Side-chain edits in a nanobody against 5-carboxymethyl-2-hydroxymuconate isomerase

The target was 5-carboxymethyl-2-hydroxymuconate isomerase from Thiohalophilus. Its site comprised two helical stretches and their adjoining loops, where acidic side chains lay among polar and hydrophobic ones.

Target sequence: MPHLIIEYSVDCIDEQQAVTMVDAVFDTAKASGLFETRNIKSRAIPISAYRLGVEGRGFVCVRCRIHAGRSSEQKKQLSGEVVRALRELELGVAAITAEVVDMDPASYTRYYVD

Starting nanobody (VHH): EVQLVESGGGLVQPGGSLRLSCAASGFFIEDRIMYWVRQAPGKGLEWVATILGKIGKRYYVDSVKGRFTISRDNAKKSLYLQMNSLRAEDTAVYYCARRNKNAGPRGSAAEHFQYRGQGTLVTVSS

Folding the sequences together gives this model.
């Protein structure tokens, strides 16, 4: 862990912006001090069908899957900094959101190729 | 009038270095997200590097990470690209650019980076 999963409106965000979002979210997680850098996984998933309640077009949503046990303050700071980093990219979308989702450490398994 | 003028290109051997410059006029470069993009012979426009406005965070396409550095001098209204460890595949015309906010995401790279100069040619060859 962590897994930083970005869903974005494909009709509003192009490939260069998607690559930049992946890097911006990765760097935010690294700067948080909550994780070992080698464990951070950031990715973006294009969404072709969506509808928003807010006026305007396009969205970016980030789900930060991290191990349970961080404080509410640490989680809010992480999601806040993720939204801030994405806002700096000037994506021109109507909504940018982030959440933190607790993972159970006891059921998480990993393997890294040397 | 908004103008971008690239310079510093030339012929260089593999493994060599070049520093590209971009003179901007008609706006403050720290007020915009600025880009370097390139076009190899017979290819489309490819994004290379980004520098954010006032904050100055930098992003790069994977193929140039660790080799290229984007920077700027706000007082001189200049954007730079330091290119080290050059490879043959870096051969291209290089442009500094601003993003066209009116282009849709499915528009071509040329439409997204409509505001660019005339370019400077970098040739990496033995």
């Amino acid at each position: 862990m962590p897994h930083l999963i970005i869903e974005y409106s494909v009709d509003c965000i192009d490939e260069q912006q998607a690559v930049t979002m992946v890097d911006a979210v990765f760097d935010t997680a690294k700067a948080s001090g909550l994780f070992e850098t080698r464990n951070i996984k950031s990715r973006a998933i294009p969404i072709s069908a969506y509808r928003l309640g807010v006026e305007g077009r396009g969205f970016v949503c980030v789900r930060c899957r991290i191990h349970a046990g961080r404080s509410s303050e640490q989680k809010k700071q992480l999601s806040g900094e993720v939204v801030r980093a994405l806002r700096e990219l000037e994506l021109g979308v109507a909504a940018i959101t982030a959440e933190v989702v607790d993972m159970d450490p006891a059921s998480y398994t990993r393997y890294y190729v040397d | 009038e908004v103008q971008l003028v690239e310079s510093g290109g030339g012929l260089v051997q593999p493994g060599g270095s070049l520093r590209l410059s971009c003179a901007a006029s008609g706006f403050f470069i720290e007020d915009r997200i600025m880009y370097w993009v390139r076009q190899a012979p017979g290819k489309g426009l490819e994004w290379v590097a980004t520098i954010l406005g006032k904050i100055g965070k930098r992003y790069y396409v994977d193929s140039v990470k660790g080799r290229f550095t984007i920077s700027r001098d706000n007082a001189k209204k200049s954007l730079y690209l330091q290119m080290n460890s050059l490879r043959a595949e870096d051969t291209a015309v290089y442009y500094c650019a601003r993003r066209n906010k009116n282009a849709g995401p499915r528009g071509s790279a040329a439409e997204h980076f409509q505001y660019r100069g005339q370019g400077t040619l970098v040739t990496v060859s033995s």

Residues are numbered sequentially along each chain, without an antibody numbering scheme. All structures and binding effects were predicted by computation, and none was measured. Each variant was compared with the parent sequence, meaning the best design up to that point.

The first edit was Arg99→Thr, in the binder's CDR3 loop. The arginine formed a salt bridge with target Asp14, hydrogen-bonded to Gln16 and lay against Gln17. Compared with the parent sequence, the variant was predicted to bind far more weakly. No reliable pose emerged, probably because threonine lacks both the charge and the reach for those contacts.

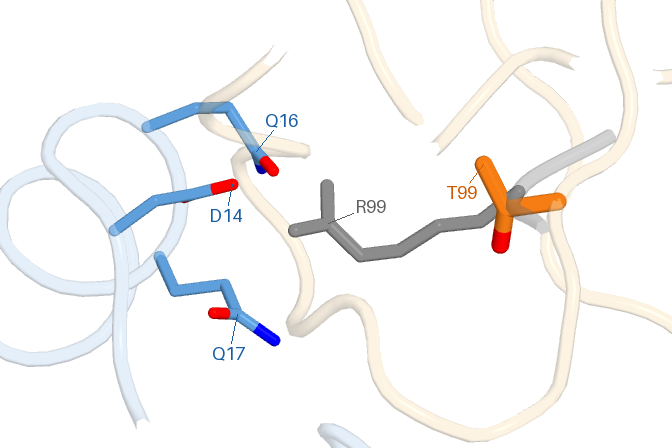
Arg99→Thr on the parent pose, with the old side chain gray, the new one orange and target Asp14, Gln16 and Gln17 blue. These views use one predicted model apiece and draw its polar contacts as dashes; the text counts only contacts that most of the models share.

Leu52→Gly removed a CDR2 side chain that rested on target Glu88 and Leu89. Given this edit, the binder was expected to bind much worse. Its placement became uncertain. Glycine presumably left a gap in the hydrophobic packing and may also have loosened the loop.

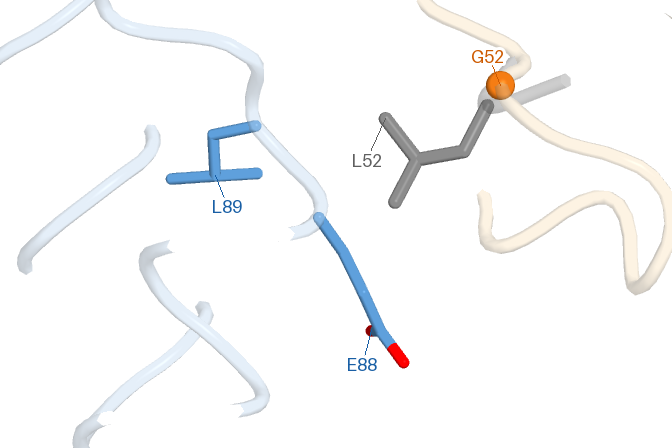
Leu52→Gly on the parent pose, with target Glu88 and Leu89.

In CDR1, Ile33→Leu changed a residue that packed against target Leu89 and Glu90. The edit greatly weakened predicted binding and left no dependable model of the complex. The two side chains are equal in size but branch at different carbons, which suggests that shape mattered here.

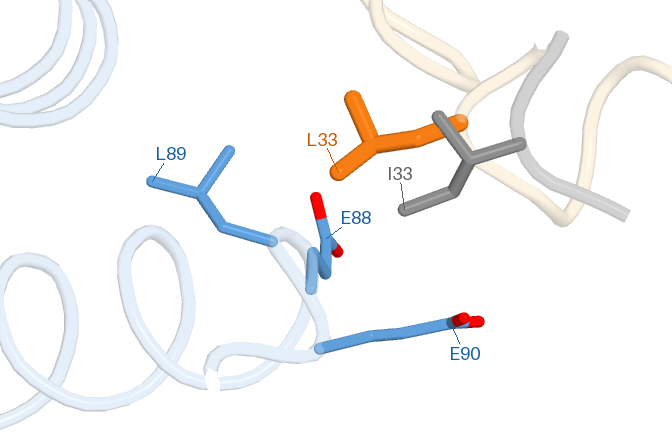
Ile33→Leu beside target Glu88, Leu89 and Glu90.

His112→Tyr replaced a CDR3 histidine that touched target Asp14 and hydrogen-bonded to it. Against the parent sequence, computed binding was far weaker. The new contacts could not be established, but tyrosine's longer, rigid ring may have held its hydroxyl in a poor position to meet the carboxylate.

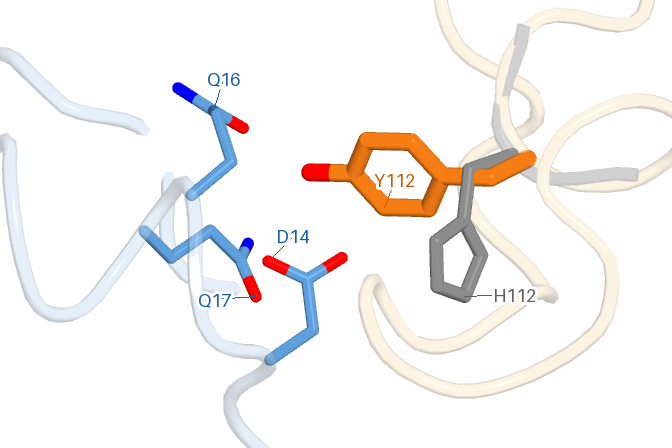
His112→Tyr on the parent pose, with target Asp14, Gln16 and Gln17.

Tyr59→Asn altered a CDR2 residue that lay across target Thr20, Asp23, Ala24 and Leu89. With asparagine there, the nanobody was predicted to bind much worse. It had no well-defined position on the target. A small polar amide probably could not cover the helical surface that the aromatic ring had occupied.

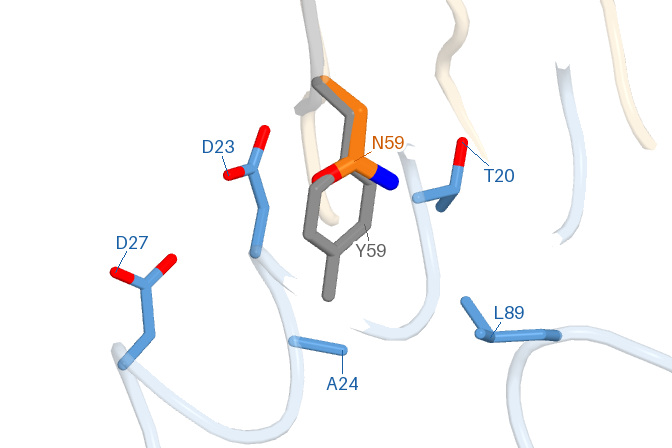
Tyr59→Asn on the parent pose, with target Thr20, Asp23, Ala24 and Leu89.

Arg99→Asn put an amide in place of the arginine that engaged target Asp14, Gln16 and Gln17. This sharply weakened modelled binding, and no trustworthy pose was obtained. Asparagine can donate hydrogen bonds, but being short and neutral, it was likely a poor substitute for a salt-bridging residue.

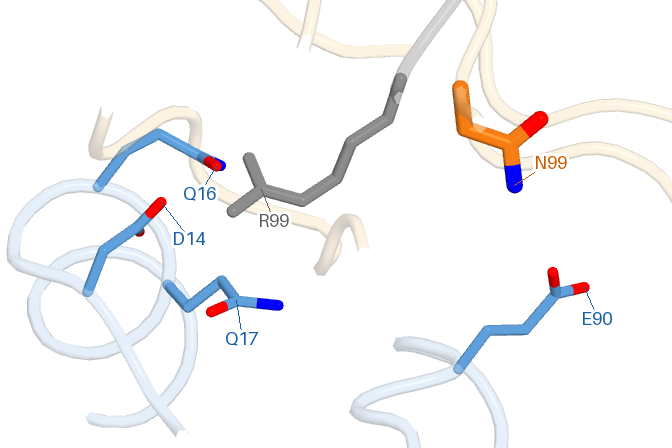
Arg99→Asn on the parent pose, with target Asp14, Gln16, Gln17 and Glu90.

Ile33→Ala trimmed the side chain lying against target Leu89 and Glu90 to a methyl group. Relative to the parent sequence, the variant was predicted to bind far more weakly. The interface was left unresolved, plausibly because alanine could not fill the space that isoleucine had fitted.

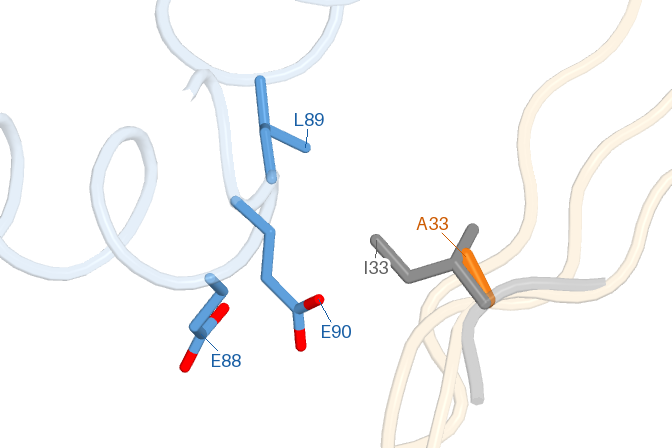
Ile33→Ala on the parent pose, with target Glu88, Leu89 and Glu90.

Ile33→Phe enlarged the same residue at its contact with target Leu89 and Glu90. A binder carrying this edit was expected to bind much worse, and it could not be placed with confidence. The flat ring may have crowded its neighbours, so extra hydrophobic surface apparently did not make up for fit.

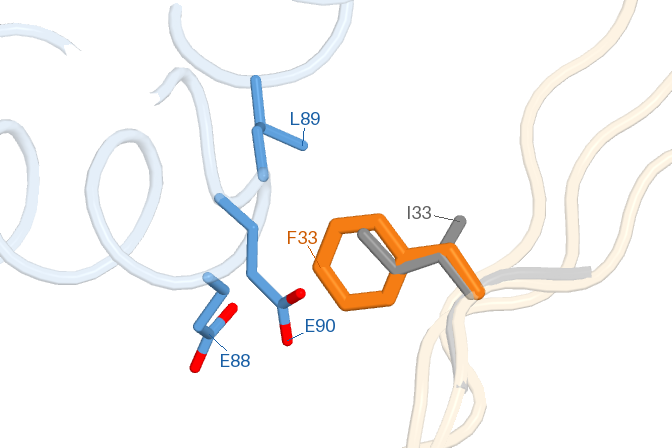
Ile33→Phe on the parent pose, with target Glu88, Leu89 and Glu90.

Ile33→Val kept the branch near the backbone but took one carbon from the residue touching target Leu89 and Glu90. The edit greatly weakened computed binding and gave no reliable complex. Together with the other substitutions, this implied that the position depended on both the length and the branching of isoleucine.

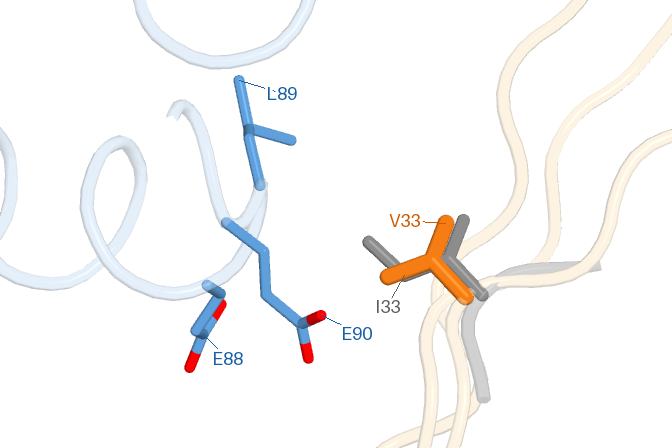
Ile33→Val beside target Glu88, Leu89 and Glu90.

Tyr59→Trp widened the aromatic side chain covering target Thr20, Asp23, Ala24 and Leu89. Predicted binding fell far below that of the parent sequence. The contacts of the tryptophan were uncertain, though its fused rings may have been too broad to lie where tyrosine had.

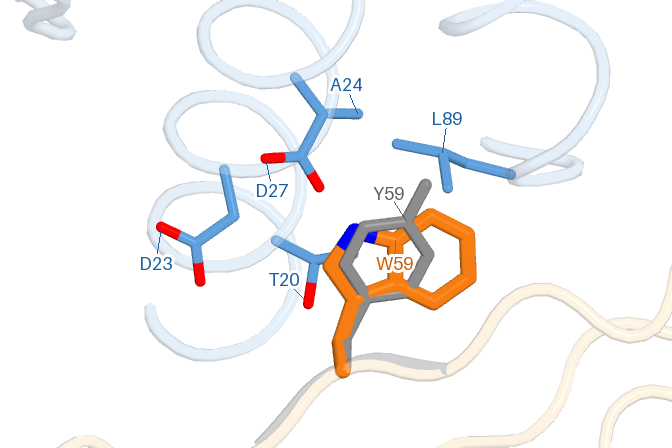
Tyr59→Trp on the parent pose, with target Thr20, Asp23, Ala24 and Leu89.

Arg99→Val made the partner of target Asp14, Gln16 and Gln17 hydrophobic. Given valine, the nanobody was expected to bind much worse. No convincing arrangement was found, probably because this side chain offers neither a charge nor a hydrogen bond to such a polar patch.

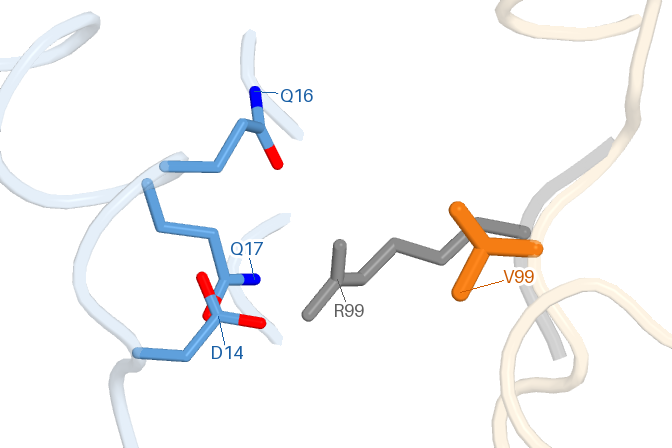
Arg99→Val on the parent pose, with target Asp14, Gln16 and Gln17.

Arg99→Lys exchanged one basic residue for another at the salt bridge with target Asp14, beside Gln16 and Gln17. The edit severely weakened predicted binding, leaving the pose in doubt. Charge alone therefore seemed insufficient. Arginine's flat guanidinium group can hydrogen-bond to several partners in a geometry that lysine's amine may not have reproduced.

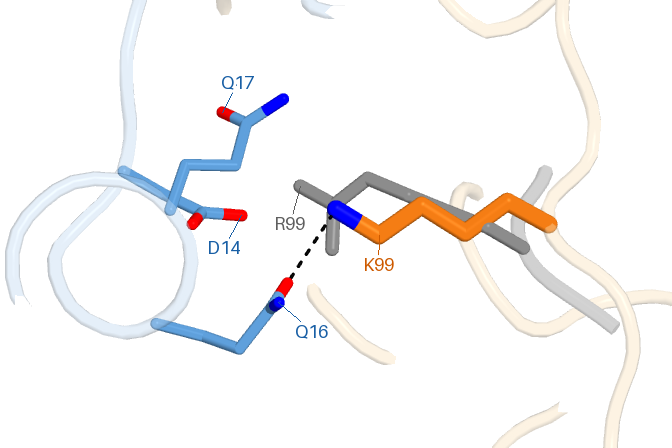
Arg99→Lys beside target Asp14, Gln16 and Gln17.

Phe113→Leu changed a CDR3 residue that only grazed target Gln16. Compared with the parent sequence, the variant was modelled as binding far more weakly, with no dependable pose. So slight a contact did not explain the loss. The ring may instead have supported the conformation of CDR3.

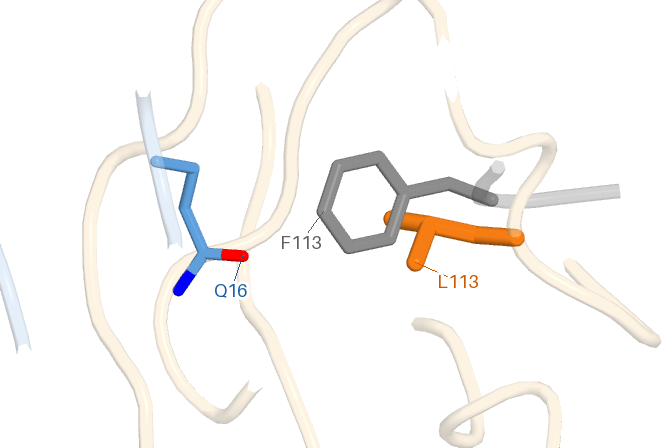
Phe113→Leu on the parent pose, with target Gln16.

Arg99→Gln placed an amide longer than asparagine where arginine had met target Asp14, Gln16 and Gln17. With this edit, binding was expected to be much worse, and the complex was poorly defined. Glutamine presumably could not replace the combination of charge, reach and hydrogen bonding. The starting design was still the parent sequence.

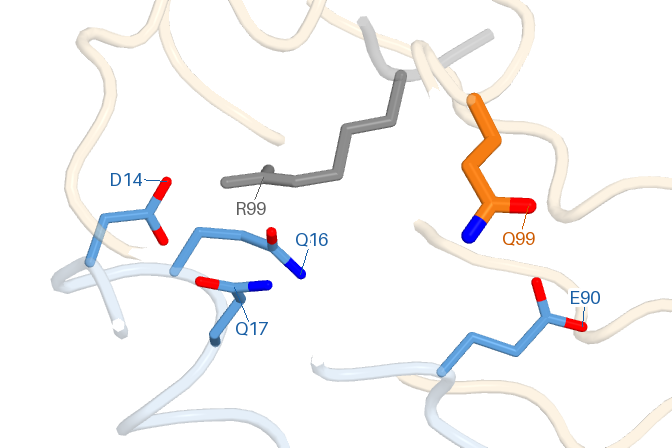
Arg99→Gln on the parent pose, with target Asp14, Gln16, Gln17 and Glu90.

His112→Arg replaced the histidine that lay against target Asp14 and shared a hydrogen bond with it. The edit greatly strengthened predicted binding and was carried forward in the parent sequence. Arg112 kept the packing and formed a salt bridge with Asp14. A flexible, positively charged side chain probably suited the carboxylate better than a mostly neutral histidine or a rigid, uncharged tyrosine.

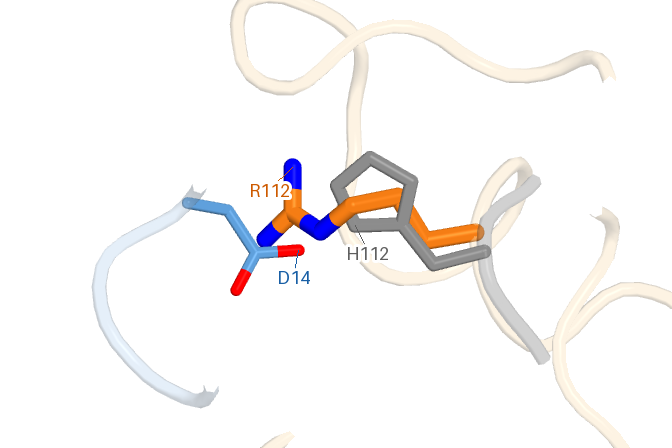
His112→Arg beside target Asp14.

On this new background, Tyr59→Ile substituted an aliphatic side chain for the ring spanning target Thr20, Asp23, Ala24 and Leu89. The variant was predicted to bind far more weakly than the parent sequence, so tyrosine stayed. No reliable contacts could be assigned. Like asparagine and tryptophan, isoleucine seemed unable to match tyrosine's fit to this surface.

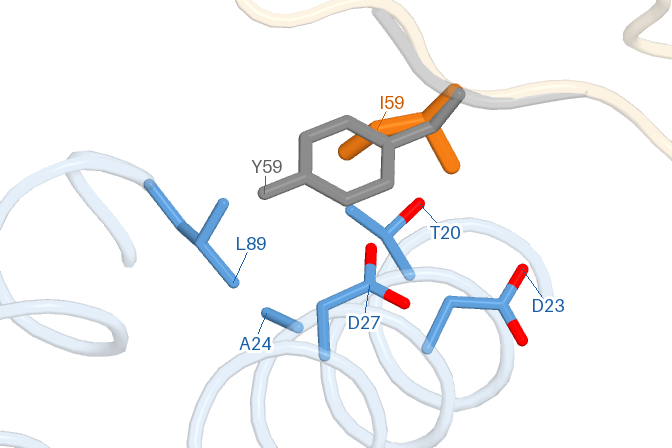
Tyr59→Ile on the parent pose, with target Thr20, Asp23, Ala24 and Leu89.

Ile55→Ser put a small polar residue in CDR2, where isoleucine had rested on target Glu88. Given this edit, the nanobody was expected to bind better, and the variant became the parent sequence. Ser55 hydrogen-bonded to Glu88, while binder Tyr59 lost its contact with target Leu89. A hydroxyl was likely a better neighbour for the carboxylate than a hydrocarbon, enough to outweigh that loss.

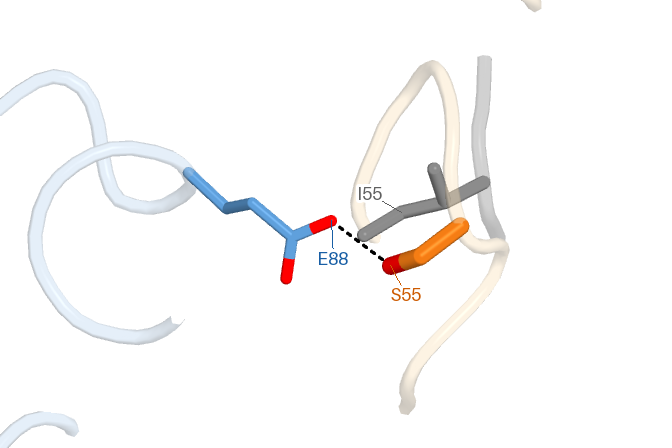
Ile55→Ser beside target Glu88.

The best design overall carried Ile55→Ser/His112→Arg. It had a confidently modelled interface and was predicted to bind far better than the starting nanobody.

Final sequence: EVQLVESGGGLVQPGGSLRLSCAASGFFIEDRIMYWVRQAPGKGLEWVATILGKSGKRYYVDSVKGRFTISRDNAKKSLYLQMNSLRAEDTAVYYCARRNKNAGPRGSAAERFQYRGQGTLVTVSS

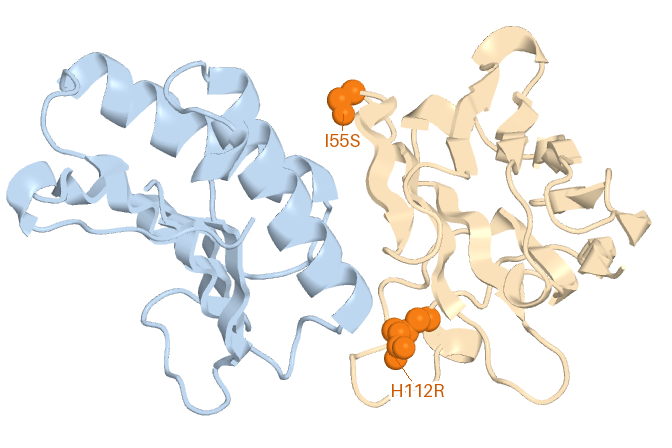
The final complex, with the target pale blue, the binder pale orange and the side chains from Ile55→Ser/His112→Arg as orange spheres.

Taken together, the predictions favored a binder that met this target's acidic residues with positive charges or hydrogen-bond donors. Target Asp14 was best served by arginines at binder positions 99 and 112, with Arg99 also hydrogen-bonding to target Gln16 and Gln17 in the final model. Target Glu88 took a hydrogen bond from binder Ser55 and a salt bridge from Lys57, while target Asp23 paired with framework Lys65 of the binder. Neither lysine was varied, so their importance rested on modelled contacts alone.

For packing, the predictions favored closely fitting side chains on the binder: Ile33 and Leu52 around target Leu89, and Tyr59 across target Thr20, Asp23 and Ala24. Binder Trp47 lay against target Gln16 and Val19, and binder Pro105 against the target loop from Asp11 to Asp14, although neither was edited. The changes to avoid were those that sharply lowered predicted binding: resizing or reshaping Ile33 or Tyr59, removing the side chain of Leu52, placing tyrosine at position 112, exchanging Phe113 for leucine, and replacing Arg99, even with lysine.